Engineer: The target is the acyl-coenzyme A thioesterase PaaI, or possibly one domain of it: MMHAARLNADELANACARVMWDDDQASQRLGMTLDQIAPGTATISMAITPEMTNGHGTCHGGYIFTLADSAFAFACNSYNQRAVAQHCSVTYIAPAFEGDRLTAMASEISRRGRGGIYDIRITNQRGEHVAEFRGHSRTVKGTHLPQPDGES

The starting design is a 73-residue minibinder: SSSSSISSSDDEAIERALRVLHKINRKVMKRVYAAKKKVKAGIDVKKNKRLIAKLQKISYKLNDLRYKLMDLQ

The two are predicted to dock like this:
């Protein structure tokens, strides 16, 4: 059993992400890949498939939201403290089409007490801006990895 | 000097072009999915991975053109 106290911050973030990813059926079924994890950051990408699109080959906004939400979840859970989404908002800037590969880059804006604020930028394969997402997280009881003394 | 706006007939031509590009891209992506099924089944894996990469690049170029046409509107 891996204990959090034996890990530096980068190792801890990646270990938390591994635990979360193994059970993340939503992200896996949508074909997401976990590209990079660091403390308070996550990069996740996803190819746009025909099942995600309308009759004109344009990706439904809900799939873009889900990609951003996944990156948000991995970023805010990178400190071995379980965190959940409390409020999320998205602004769609450009369409995405079948065959595109979208990348969500989550960055921590603020983490204070039990609350966190994260910005998630979504770009396509040419770096064009597709959407901006802001997530507000709240920590809850529990950890992803066993932790020595203090909190459960 | 030219106007910064386009006519309604130019908008219609752009919309027709976007529909054609969508249909071509859908055909390209169908071939991508067929090649991906072969890779998953272990059939000609190296050949099909190369085909997937080539077709995916074509799809990116088709979608780039769709973005550029939309910018004219």

Where do they meet?

Analyst: Mostly on target loops: N54 to T58, P95 to E98, and Q125 to E128, with helical P50 and strand residues G99 and D100 alongside. The binder's first helix presents H22, N25, M29 and Y33, and its second presents Q56, Y60, N63, D64, R66, Y67 and M70. All structures and binding changes here come from calculation, not measurement.

Engineer: Call the best design so far the parent. What does Y67S, in the second helix, do?

Analyst: It is predicted to be advantageous and becomes the parent. The tyrosine packs against the target's P95 and F97 and hydrogen-bonds to D100, N124 and the P95 backbone. Serine only grazes P95, F97 and E128. Lost contacts don't explain a gain, though the ring may have crowded the interface.

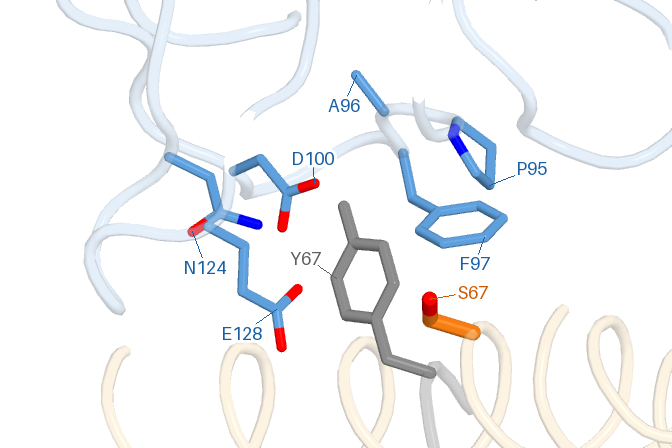
Y67S near target P95, F97, D100, N124 and E128, with the old side chain gray, the new one orange and target residues blue. The close-ups each come from a single predicted structure, whose polar contacts are dashed; the text counts only contacts that most of the models share.

Engineer: And N63M, one turn earlier?

Analyst: The calculation strongly disfavors it. The asparagine rests on target F97 and hydrogen-bonds to D100 and the E98 backbone. Methionine's side chain cannot replace those bonds, and the mutant has no reliable pose.

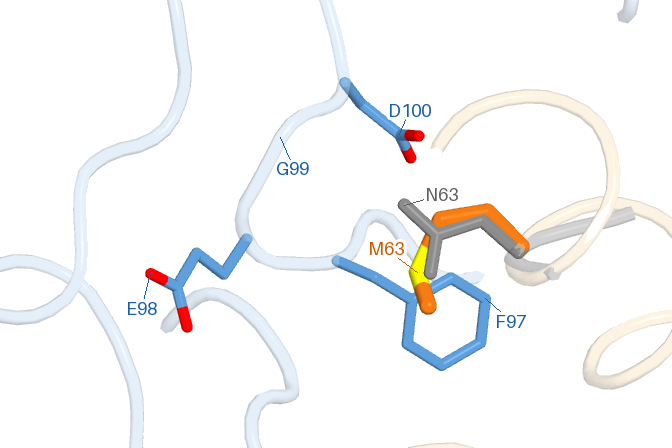
N63M laid onto the parent's pose, beside target F97 to D100.

Engineer: What about the smaller side chain of N63V?

Analyst: That is predicted to be very damaging too, with no trustworthy placement. Valine is compact but has no polar group for target E98 or D100, so methionine's length is probably not the whole problem.

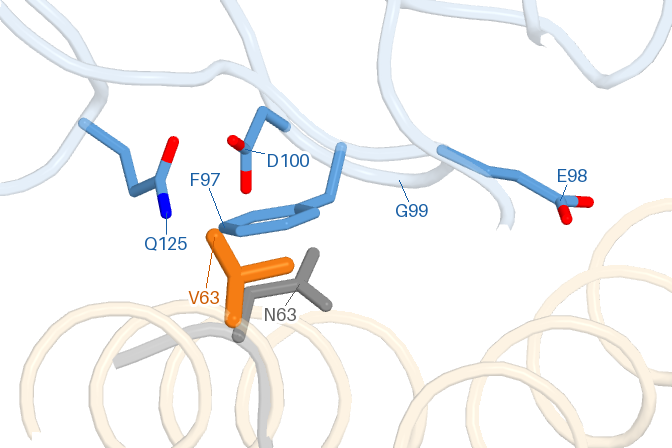
N63V laid onto the parent's pose, near target F97 to D100 and Q125.

Engineer: How does N63D fare?

Analyst: It is heavily disfavored by the calculation, and its pose is uncertain. Aspartate has nearly asparagine's shape, but cannot donate a hydrogen bond and would bring negative charge next to target D100. I infer that this spot needs a donor. The parent keeps N63.

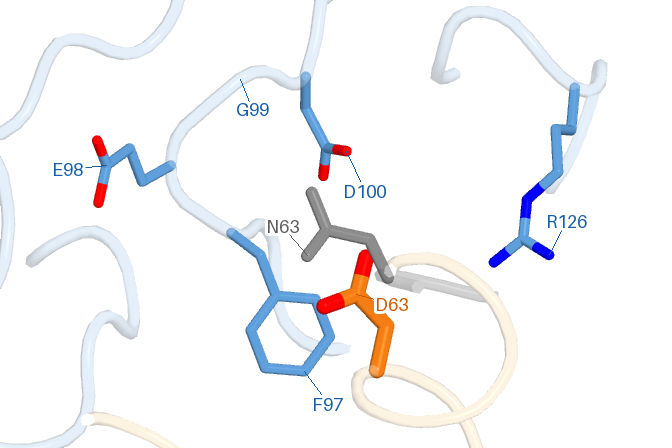
N63D with target F97 to D100 and R126.

Engineer: What happens with M70Y, near the end of that helix?

Analyst: The calculation favors this mutant, making it the new parent. Like methionine, tyrosine packs on target P95 and F97, and it adds a hydrogen bond to T58. A flat ring plausibly suits the proline and phenylalanine surfaces better than a flexible chain does.

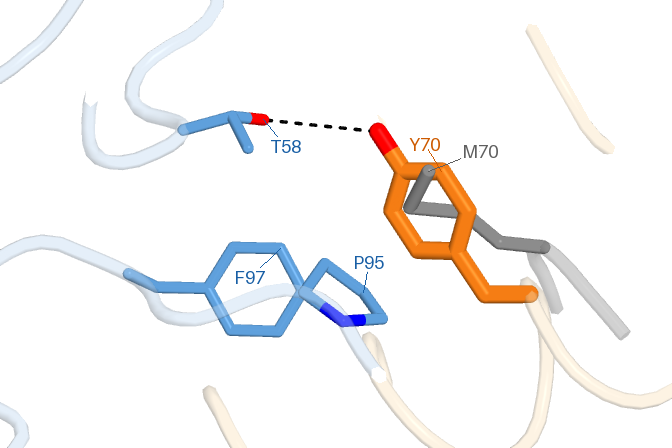
M70Y beside target T58, P95 and F97.

Engineer: Over in the first helix, what of H22W?

Analyst: It is predicted to be neutral, so the parent stays. Both rings lie against target H56 and G57. Meanwhile, the binder's R66 shifts its hydrogen bond from the backbone of H56 to that of G57. The larger ring fits without an evident gain.

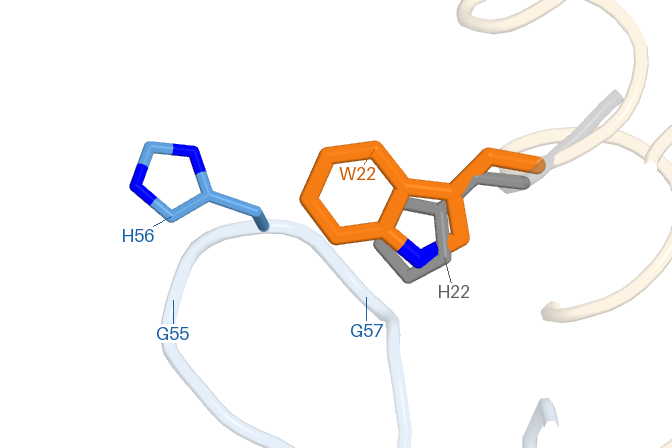
H22W against target G55, H56 and G57.

Engineer: And M29H, two turns along?

Analyst: Severe damage is predicted, and the swap is dropped. Methionine lies over target E98 and G99, where glycine's lack of a side chain lets it approach the backbone. A stiffer, more polar histidine may fit poorly there, but the model cannot place this mutant with confidence.

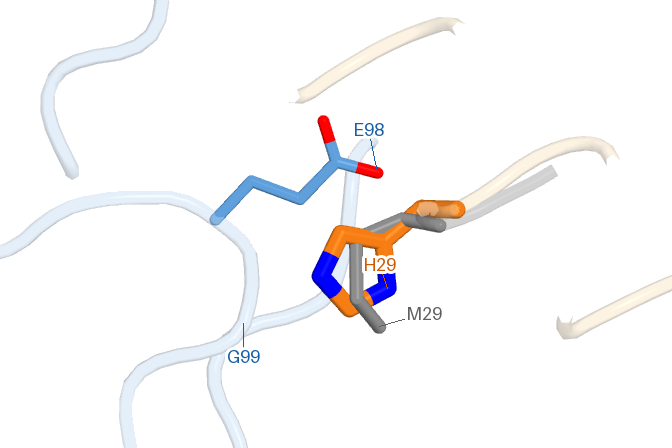
M29H near target E98 and G99.

Engineer: Suppose R26K, D64N and R66L come together.

Analyst: The combination is disfavored by the calculation and is not kept. Binder R26 packs on target P50 and E98 and forms a salt bridge with E98, which lysine only brushes. N64 still touches target R126 but loses the salt bridge. L66 retains F97 packing without the bond to the H56 backbone.

Elsewhere, binder H22 gains that backbone bond and touches F97, and binder Y60 reaches R126, while binder Y33 and Q56 lose their bonds to E98 and G99. Thinner polar contact may explain the decline, but no single swap can be blamed.

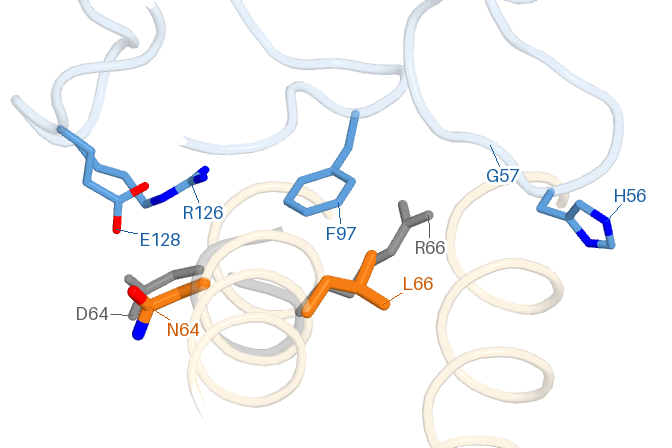
D64N and R66L with target H56, G57, F97, R126 and E128.

Engineer: What does Y60D do in the second helix?

Analyst: This swap is predicted to be advantageous and joins the parent. Tyrosine simply packs against target Q125, whereas aspartate hydrogen-bonds to it. A small acid probably suits this polar patch, especially with positively charged R126 next door.

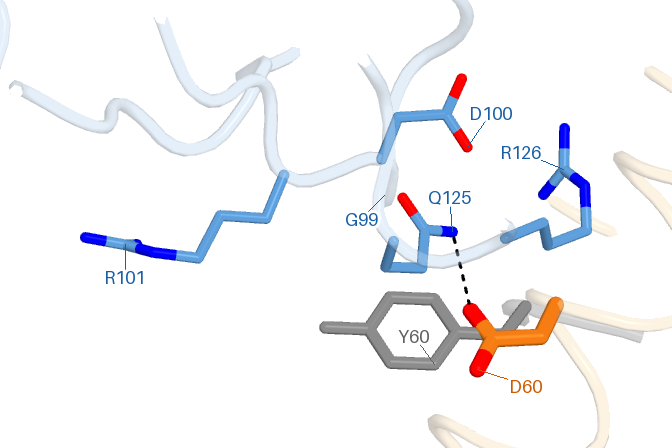
Y60D near target R101, Q125 and R126.

Engineer: How about three phenylalanines: Y33F, D60F and Y70F?

Analyst: Together they are strongly disfavored by the calculation, so the parent is unchanged. F33 loses both the packing on target P50 and the hydrogen bond to E98. F60 touches Q125 without bonding to it, and F70 keeps P95 but loses F97. Binder N63 gains some packing on D100. Every swap removes polar oxygen, which may matter, but their effects cannot be separated.

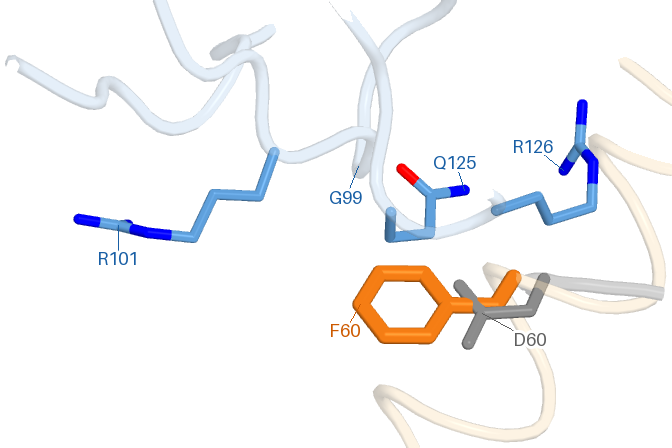
D60F near target R101, Q125 and R126.

Engineer: What about D11Q, H22W and D64L together?

Analyst: The calculation favors the set, and all three enter the parent. Position 11 has no stable target contact either way. W22 covers target G55 as well as H56 and G57. L64 still packs on target R126, giving up the salt bridge but also removing a negative charge near E128. Binder S67 loses a hydrogen bond to E128.

Broader packing and less repulsion could both help. However, H22W alone was neutral on an earlier parent, and none of these swaps can take sole credit.

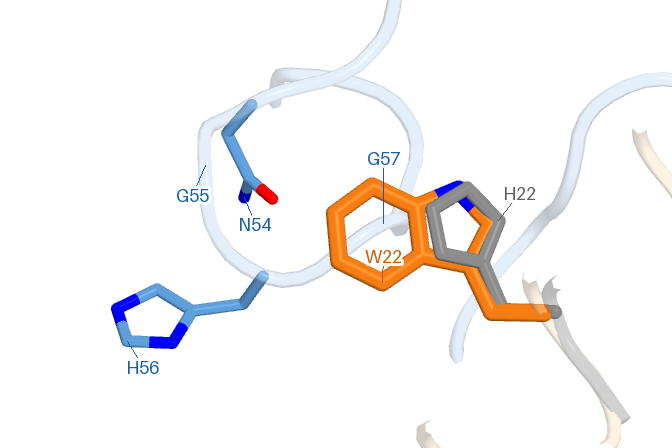
H22W beside target N54 to G57.

Engineer: On this parent, what does N63L do?

Analyst: It is predicted to be highly damaging and is discarded. Leucine is about asparagine's size, yet offers nothing to replace the hydrogen bonds to target D100 and the E98 backbone. No dependable pose emerges, so similar bulk seems insufficient.

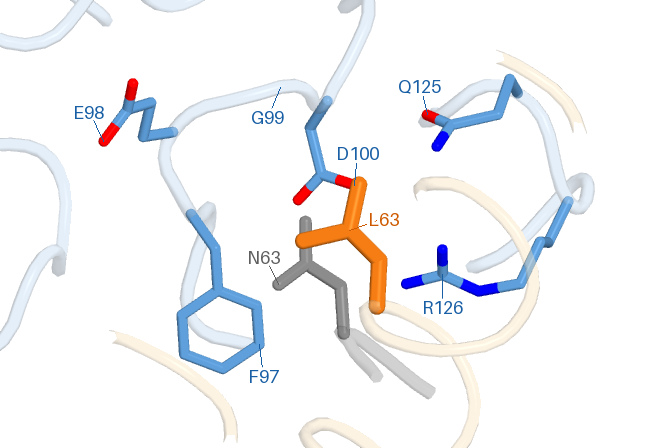
N63L with target F97 to D100, Q125 and R126.

Engineer: And I6L, in the binder's opening loop?

Analyst: The swap is predicted to be tolerated, without benefit, and is not adopted. Neither isoleucine nor leucine makes lasting contact with the target.

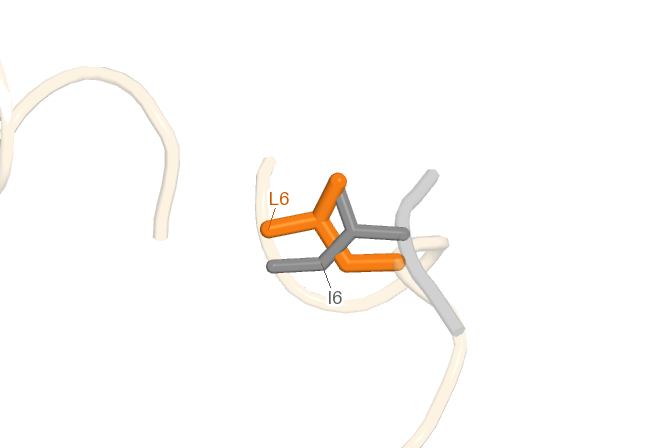
I6L, with no target residue close enough to draw.

Engineer: What about K37R, in the first helix?

Analyst: The calculation is essentially indifferent, so K37 stays. The swap preserves positive charge, and neither side chain steadily engages the target.

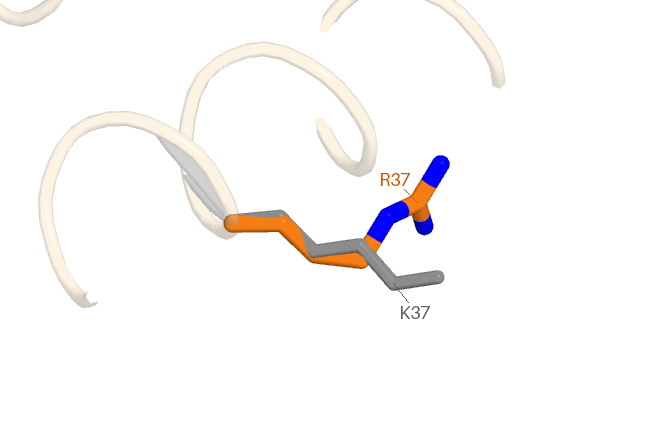
K37R, with no target residue near enough to show.

Engineer: Suppose S5G, I6L and R19K are combined.

Analyst: That mutant is predicted to be neutral and leaves the parent in place. The two loop positions and position 19, in the first helix, lack stable target contacts before and after.

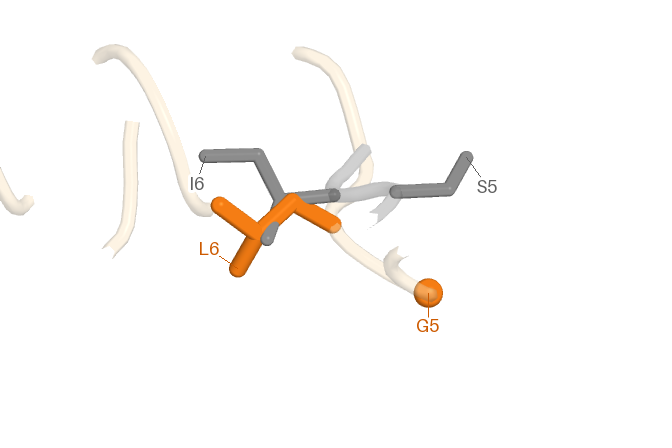
S5G and I6L, with the old binder laid onto the new pose and no target residue in range.

Engineer: And R19K by itself?

Analyst: It too is predicted to be tolerated, with no gain to carry forward. One basic residue replaces another, and neither holds on to the target.

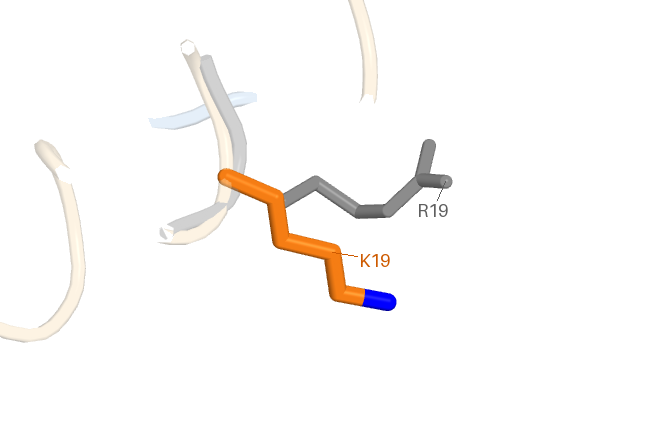
R19K, with no target residue close enough to appear.

Engineer: What comes of N25R, also in the first helix?

Analyst: The calculation disfavors it sharply, and N25 remains. Asparagine hydrogen-bonds to the backbone of target E98. Arginine might seem a natural partner for a glutamate, but is probably too long for this close backbone contact. That is tentative, since the mutant's pose is unreliable.

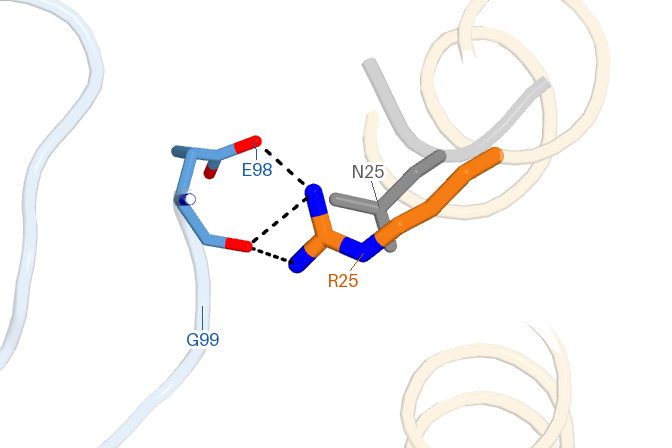
N25R near target E98 and G99.

Engineer: And N63Q?

Analyst: It is predicted to be very damaging, so the parent stands. Glutamine still packs on target F97, but the hydrogen bonds to D100 and the E98 backbone are gone. It carries the same amide one carbon farther out, which suggests that reach matters as much as chemistry here.

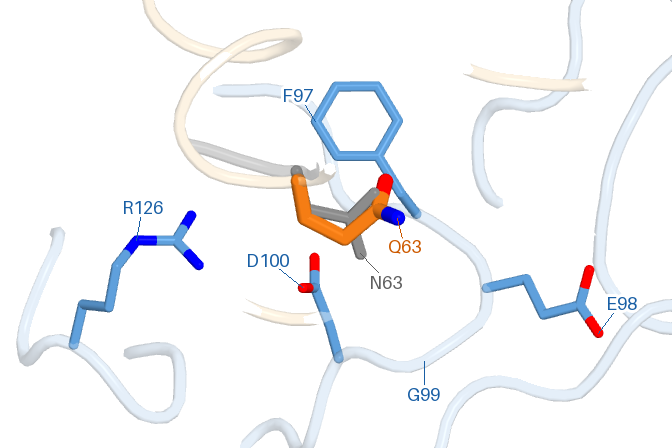
N63Q beside target F97 to D100 and R126.

Engineer: Which design comes out best overall?

Analyst: The one carrying D11Q, H22W, Y60D, D64L, Y67S and M70Y: SSSSSISSSDQEAIERALRVLWKINRKVMKRVYAAKKKVKAGIDVKKNKRLIAKLQKISDKLNLLRSKLYDLQ

The calculation favors it by a wide margin over the start, and its modelled interface is confident. In this complex, binder D60 also forms a salt bridge with target R126, and Y70 packs on T58 rather than hydrogen-bonding to it.

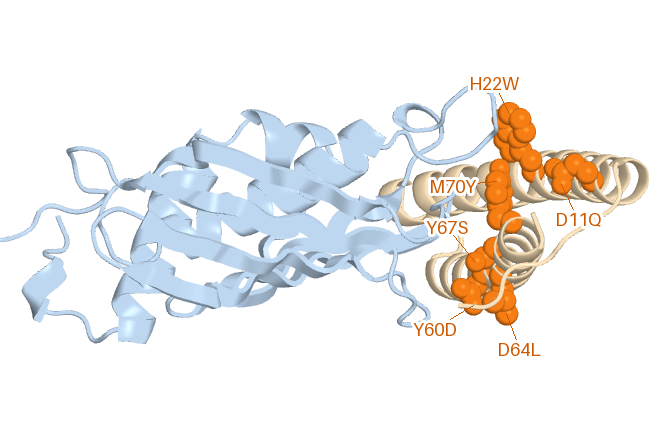
The final complex, with the target pale blue, the binder pale orange and side chains that differ from the start as orange spheres.

Engineer: So what does this target want from a binder?

Analyst: The predictions favor a close fit along target F97 to D100. That means asparagine at binder positions 63 and 25 for short-range hydrogen bonds, and methionine at 29 over E98 and G99. R26 and Y33 engage P50 and E98, and R66 links F97 to the G57 backbone, though those three were changed only in groups.

Around that core, they favor tyrosine at 70 against P95 and F97, a small serine at 67, and aspartate at 60 facing Q125 and R126. Leucine at 64 and tryptophan at 22 suit R126 and the G55 to G57 loop, but are favored only as part of a combination.

They argue against nonpolar, acidic or longer residues at 63, arginine at 25, histidine at 29, and stripping several polar contacts at once. Conservative swaps away from the interface are predicted to offer little.